# Designing a minibinder against a Chloroflexota thioredoxin family protein

The target is a thioredoxin family protein from Chloroflexota: MASTRGTQLTQEKFIQGMTTQQYIDQIKVNKDPFVSIYETVQVPLESLNLFNALSEPIKLAVFTADWCGDAMSTTPVILKLADKAPNIILQVFNRDDELELSNSLLPEHRAGTVPIFVVMDQDMNQKVRFIETANSLGAEH

Starting binder: MSLEQVRRIARVMVRLFQRFALYRARNYPDEDDDDDDDDALSGKVSIIVVIFGDGEEETFTFP

Structure prediction before any mutation:
Amino acid sequence: MASTRGTQLTQEKFIQGMTTQQYIDQIKVNKDPFVSIYETVQVPLESLNLFNALSEPIKLAVFTADWCGDAMSTTPVILKLADKAPNIILQVFNRDDELELSNSLLPEHRAGTVPIFVVMDQDMNQKVRFIETANSLGAEH
Amino acid sequence: MSLEQVRRIARVMVRLFQRFALYRARNYPDEDDDDDDDDALSGKVSIIVVIFGDGEEETFTFP
Repeated sequence: MASTRGTQLTQEKFIQGMTTQQYIDQIKVNKDPFVSIYETVQVPLESLNLFNALSEPIKLAVFTADWCGDAMSTTPVILKLADKAPNIILQVFNRDDELELSNSLLPEHRAGTVPIFVVMDQDMNQKVRFIETANSLGAEH
Repeated sequence: MSLEQVRRIARVMVRLFQRFALYRARNYPDEDDDDDDDDALSGKVSIIVVIFGDGEEETFTFP
């Protein structure tokens, strides 16, 4: 229960997102490498079979930023998955246009983190979030 | 959707992140002018997974 009604990821907000192509068309930074990654990703059939076996579609909201290198690396992977799996209803958001909502999906100490991937059921109940951290404290090699 | 299905979805998505990170590391090793390369395509992927269940959240840290 991390957000108030004013910052909730409602159906009304969700439908305001972008498709993969709409997002790509408005990328200003890192467009070529983003598209290159998206085209290179191959989704294993086993992964697609999981989503194809769902009894109803799921909703996936992605909060991302073209200027962020970490987001450039991971966002196209998930967008490719969603585009190959008809049971995934994808909407992409520029995190910078949704700062309050995006931060409401994060622990306070991780405010500003991007990207965020939110999986929901058809009633907008959140089921899992993926938050990529730019944690530089890990072993780099 | 059951918690078991949610966990399976989470594992699939995490495996996709891992597969791409491994693919990049294996296929672009000659970009070793610096191992902390500012090109995010060659770096490690660190993803926190928050799974919602019956009134509980689980956090997975994937270094």

Nothing here is measured in a lab: the structures and the effects of mutations are all computed predictions.

## The binder's helix and neighboring strand

Round 1 tries A10N and I48P, and the variant is predicted to engage the target less strongly than the starting binder. Ala10, on the binder's helix, rests against target Phe130, while Ile48, on its strand, makes a backbone hydrogen bond with target Ile131. Proline lacks an amide hydrogen and may disrupt strand pairing, but the variant cannot be placed reliably, so either mutation could be responsible.

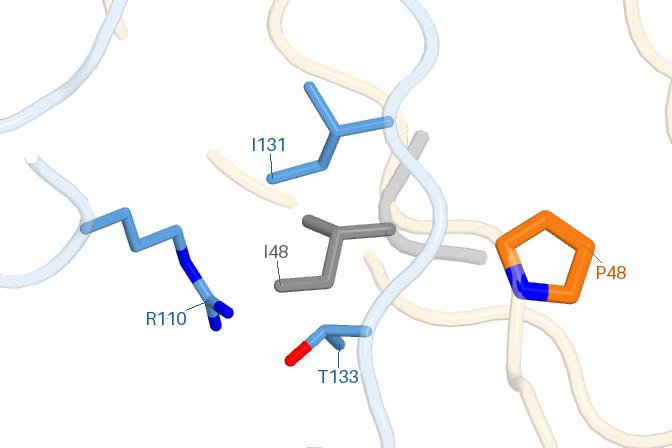
I48P beside target Arg110, Ile131 and Thr133, with the old side chain gray, the new one orange and target residues blue. In every panel, a dashed line is a polar contact in that particular model; the text follows the consensus of the predictions, so the two can differ.

In round 2, R8K and M13L in the helix have a roughly neutral influence on predicted binding. Lys8 keeps arginine's contact with target Leu50. Met13 reaches target Ile78, Val119 and Phe130, whereas the shorter leucine reaches only Phe130. The binder shifts and its strand contacts rearrange, which may compensate. The parent sequence, meaning the best design so far, stays unchanged.

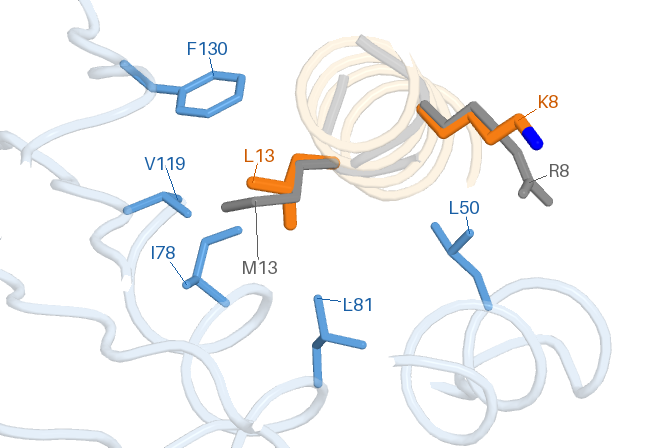
M13L and R8K with target Leu50, Ile78, Val119 and Phe130.

If F17R and K44R are made, as in round 3, binding is predicted to be poorer. The helix's Phe17 nestles among target Thr74, Ile78 and Phe117. Arg17 trades these for a salt bridge to target Glu132, and loop residue Arg44 gains a backbone hydrogen bond to target Asn135. The polar gains probably cannot repay the lost hydrophobic packing.

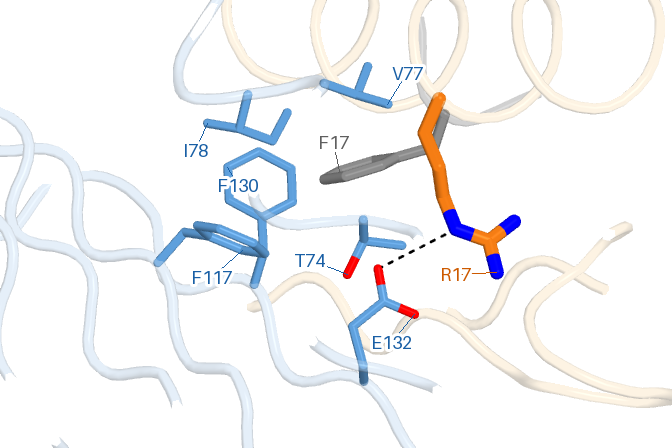
F17R among target Thr74, Ile78, Phe117 and Glu132.

Round 4 pairs M13A with F17Y, and recognition of the target is expected to deteriorate. In a shifted pose, Ala13 touches only target Phe130. Tyr17 keeps target Thr74 and hydrogen-bonds to Glu132, but leaves Ile78 and Phe117. Both mutations give up nonpolar contacts, so their costs cannot be separated.

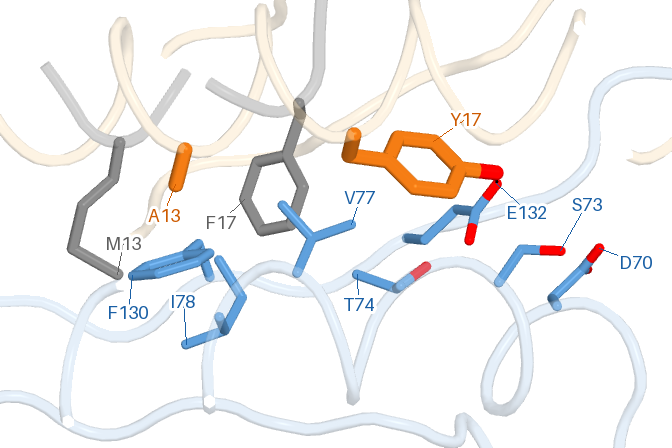
F17Y and M13A near target Thr74, Ile78, Phe130 and Glu132.

With I9D and I47V installed in round 5, the design is predicted to be a far inferior binder. In the parent sequence, helix residue Ile9 lies against target Phe51, and strand residue Ile47 against target Phe130 and Glu132. The variant has no trustworthy pose. Burying aspartate's charge beside an aromatic ring is a plausible cost, though the smaller valine may contribute.

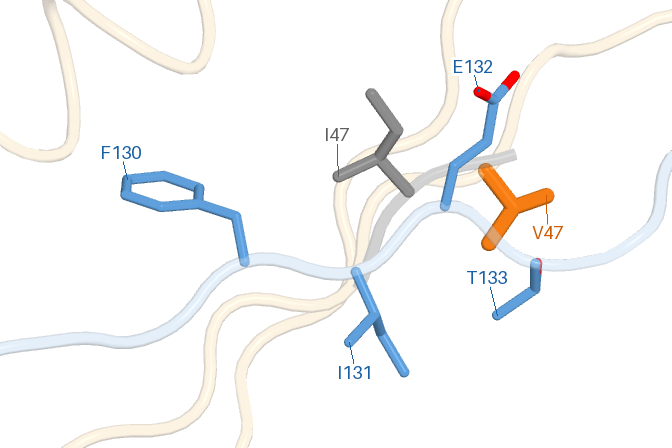
I47V beside target Phe130, Ile131, Glu132 and Thr133.

Round 6's V6L and K44L variant is modelled to engage the target about as strongly as the parent sequence. Leu6, early in the helix, meets target Lys127 and Val128 just as valine does, suggesting room for a slightly larger aliphatic group. Leu44 only grazes target Asn135. Neither mutation is kept.

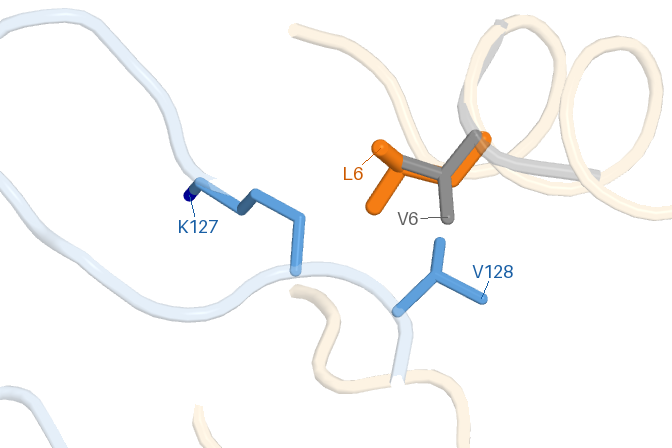
V6L next to target Lys127 and Val128.

## Along the paired strands

In round 7, D35S and I48W have little influence on predicted binding. Binder loop position 35 makes no lasting contact with either side chain. Trp48 keeps target Arg110 and exchanges Thr133 for packing against Pro107 and Ile131. Its backbone hydrogen bond survives, which may explain why such a large ring is tolerated. The starting design remains the parent sequence.

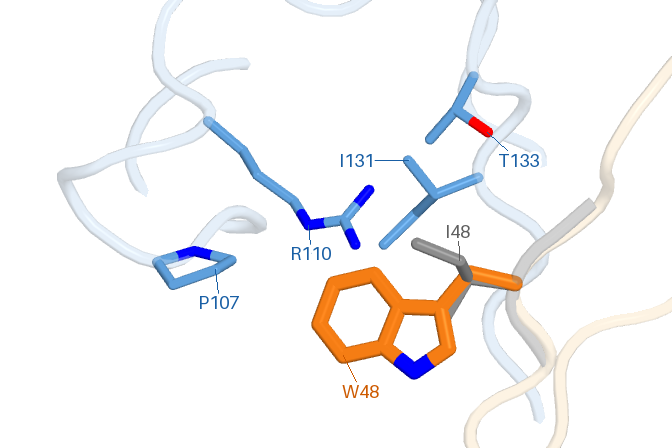
I48W with target Pro107, Arg110, Ile131 and Thr133.

If Y23R and V50E are made, as in round 8, binding is predicted to be better. Val50 offers only a backbone hydrogen bond to target Arg129. Glu50 retains it, lies against that arginine and forms a salt bridge with it. Meanwhile, loop residue Arg23 gives up tyrosine's contact with target Thr40. Charge pairing looks the likelier explanation, although it is not tested alone. Both mutations enter the parent sequence.

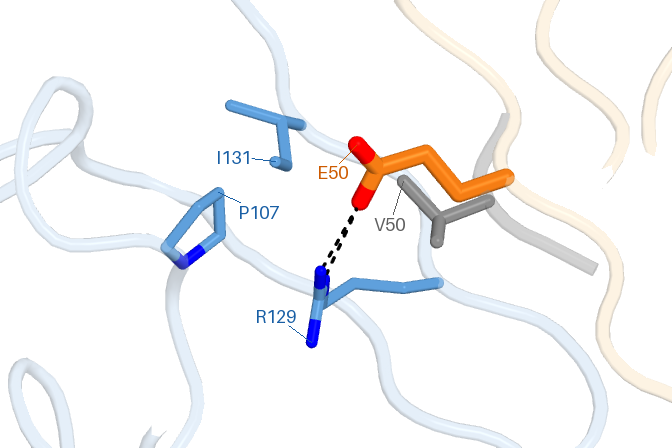
V50E near target Pro107, Arg129 and Ile131.

Round 9 makes A10V and E50N, and recognition is expected to deteriorate. Neutral Asn50 holds the backbone bond to target Arg129 but loses the salt bridge and packing. Ala10 now touches target Val128, and valine adds Phe130. The result fits a useful negative charge at position 50, though extra bulk at position 10 could also hurt.

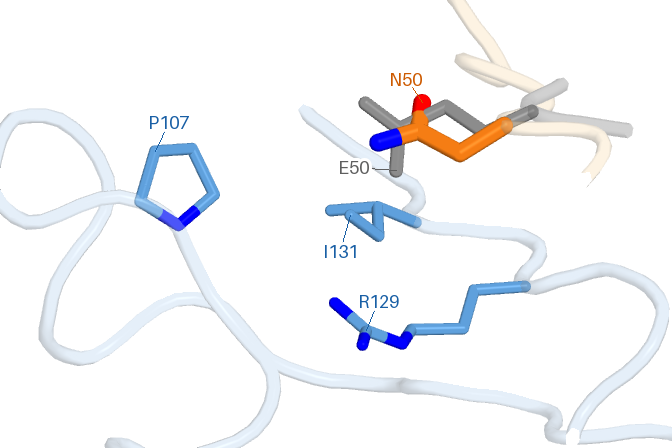
E50N near target Pro107, Arg129 and Ile131.

With A10Q and G55F installed in round 10, the design is computed to be a much inferior binder. Binder loop position 55 has no stable contact before or after. Gln10 meets target Phe130 instead of Val128, while binder Met13 loses target Leu81 and Val119, and binder Phe17 loses target Val77. The longer side chain may keep the helix from seating properly.

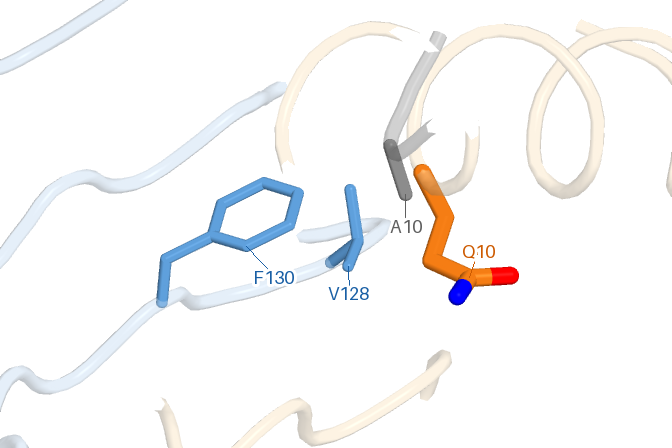
A10Q beside target Val128 and Phe130.

Round 11's I47F and I48R variant is predicted to engage the target more strongly than the parent sequence. Phe47 keeps isoleucine's contacts with target Phe130 and Glu132 and adds Thr74, Phe117 and Ile131, reaching the patch that binder Phe17 also covers. Arg48 preserves the backbone bond and trades target Thr133 for packing against Pro107 and Ile131, although it sits near the like charges of target Arg5 and Arg110. Binder Glu50 also gains a salt bridge to target Arg5. Fuller aromatic packing plausibly helps outweigh any repulsion, but neither mutation is isolated. Both are carried forward.

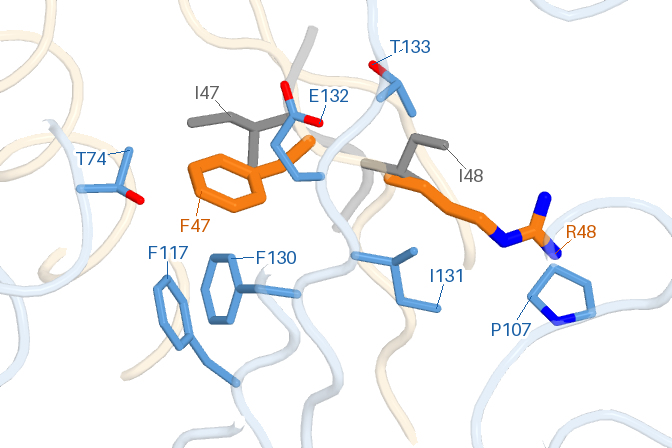
I47F and I48R with target Thr74, Pro107, Phe117, Phe130 and Ile131.

## The strand's end and the helix face

In round 12, K44R and F52E strongly disfavor predicted binding. Binder position 44 has no steady partner either way. Phe52, on the strand, rests against target Ala2, Ser3, Lys127 and Arg129. Glu52 keeps the backbone bond to target Lys127 and forms a salt bridge with Arg129, but loses the ring's packing. Lysine and arginine have long hydrocarbon stems, which here seem to suit an aromatic neighbor.

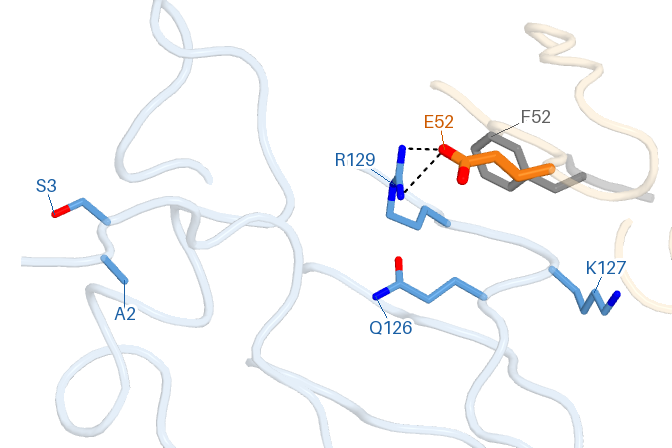
F52E among target Ala2, Ser3, Lys127 and Arg129.

If V6Y and K44R are made, as in round 13, binding is expected to be poorer. Val6 touches target Lys127, and tyrosine adds Val119 and Val128, while Arg44 merely brushes target Asn135. However, binder Met1 moves from target Ile58 and Lys127 to Leu54, a contact that binder Gln5 loses. Unlike leucine earlier, tyrosine may be large enough to disturb the start of the helix.

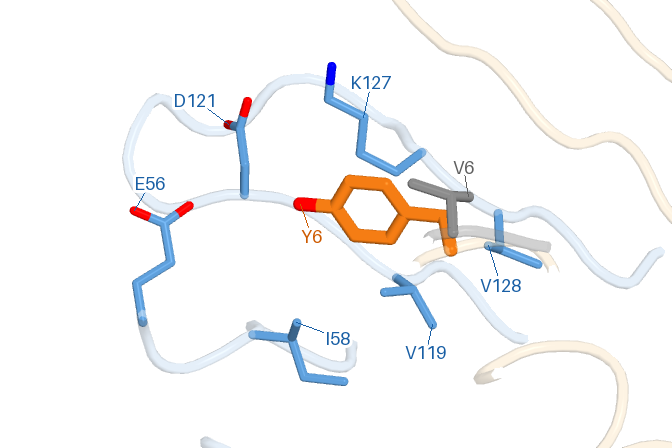
V6Y with target Ile58, Val119, Lys127 and Val128.

Round 14 combines F17P with R23H, and modelled recognition deteriorates sharply. Pro17 still touches target Thr74, Val77 and Ile78 but loses the aromatic partners Phe117 and Phe130. Proline also tends to distort helices. Neither arginine nor histidine at binder position 23 holds a contact, so position 17 is the likelier cause.

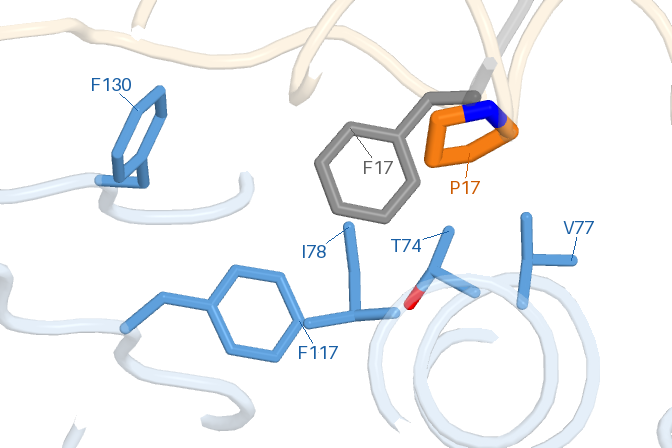
F17P among target Thr74, Val77, Ile78, Phe117 and Phe130.

With F20D and F52E installed in round 15, the design is predicted to be a far inferior binder. Phe20, late in the helix, covers target Val41, Gln42 and Val77, while aspartate retains only Val77. Glu52 forms a salt bridge with target Lys127 and still lies against it, but leaves Ala2, Ser3 and Arg129. Replacing either ring with a charge could be costly.

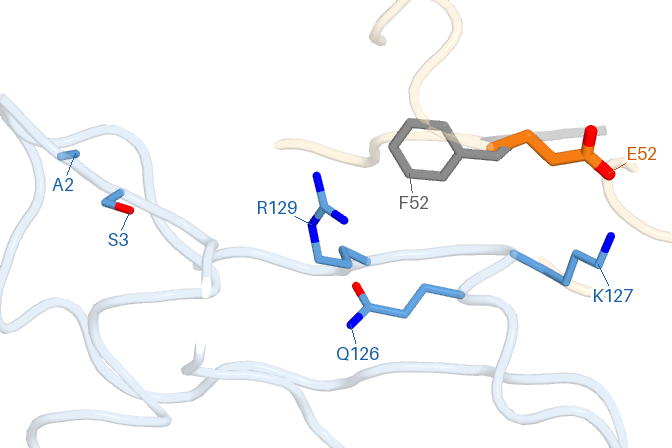
F52E beside target Ala2, Ser3, Gln126, Lys127 and Arg129.

In round 16, M1L and F52E strongly disfavor computed binding. At the binder's N-terminus, Leu1 keeps target Ile58 but loses Lys127. Glu52 retains its backbone bond and touches target Gln126 and Lys127, without a salt bridge. F52E now accompanies a large loss with three different partner mutations, which points to the missing ring as the common cause.

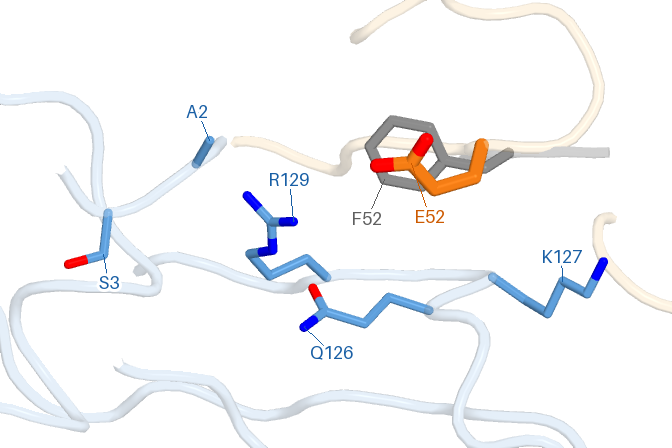
F52E with target Ala2, Ser3, Gln126, Lys127 and Arg129.

## The whole interface

The best design comes from round 11 and carries Y23R, I47F, I48R and V50E. It is predicted to bind far better than the starting design, with a confidently modelled interface.

Final binder: MSLEQVRRIARVMVRLFQRFALRRARNYPDEDDDDDDDDALSGKVSFRVEIFGDGEEETFTFP

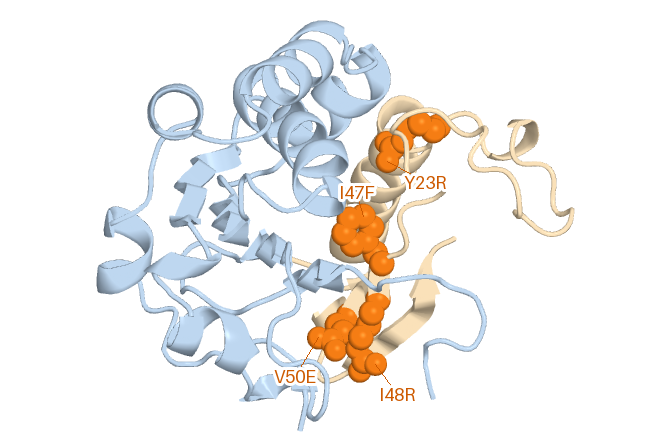
The final complex, with the target pale blue, the binder pale orange and the side chains that differ from the start as orange spheres.

The predictions favor a binder with a hydrophobic helix face: Ile9 against target Phe51, Met13 and Phe17 around target Ile78 and Phe130, and Phe20 against target Val41 and Val77. On that same face, they favor a small Ala10 and a modest aliphatic residue at position 6.

Alongside the helix, they favor a strand whose positions 48, 50 and 52 pair through the backbone with target Ile131, Arg129 and Lys127. The preferred binder side chains are phenylalanine at 47 and 52, and glutamate at 50 facing target Arg5 and Arg129. Binder position 48 appears more permissive, accommodating isoleucine, tryptophan or arginine.

Because the mutations come in pairs, these individual preferences remain inferences. With that caveat, the predictions argue against proline at binder position 17 or 48, extra bulk at 10, tyrosine at 6, and charged or polar replacements at 9, 17, 20 and 52, even where these gain a salt bridge or hydrogen bond.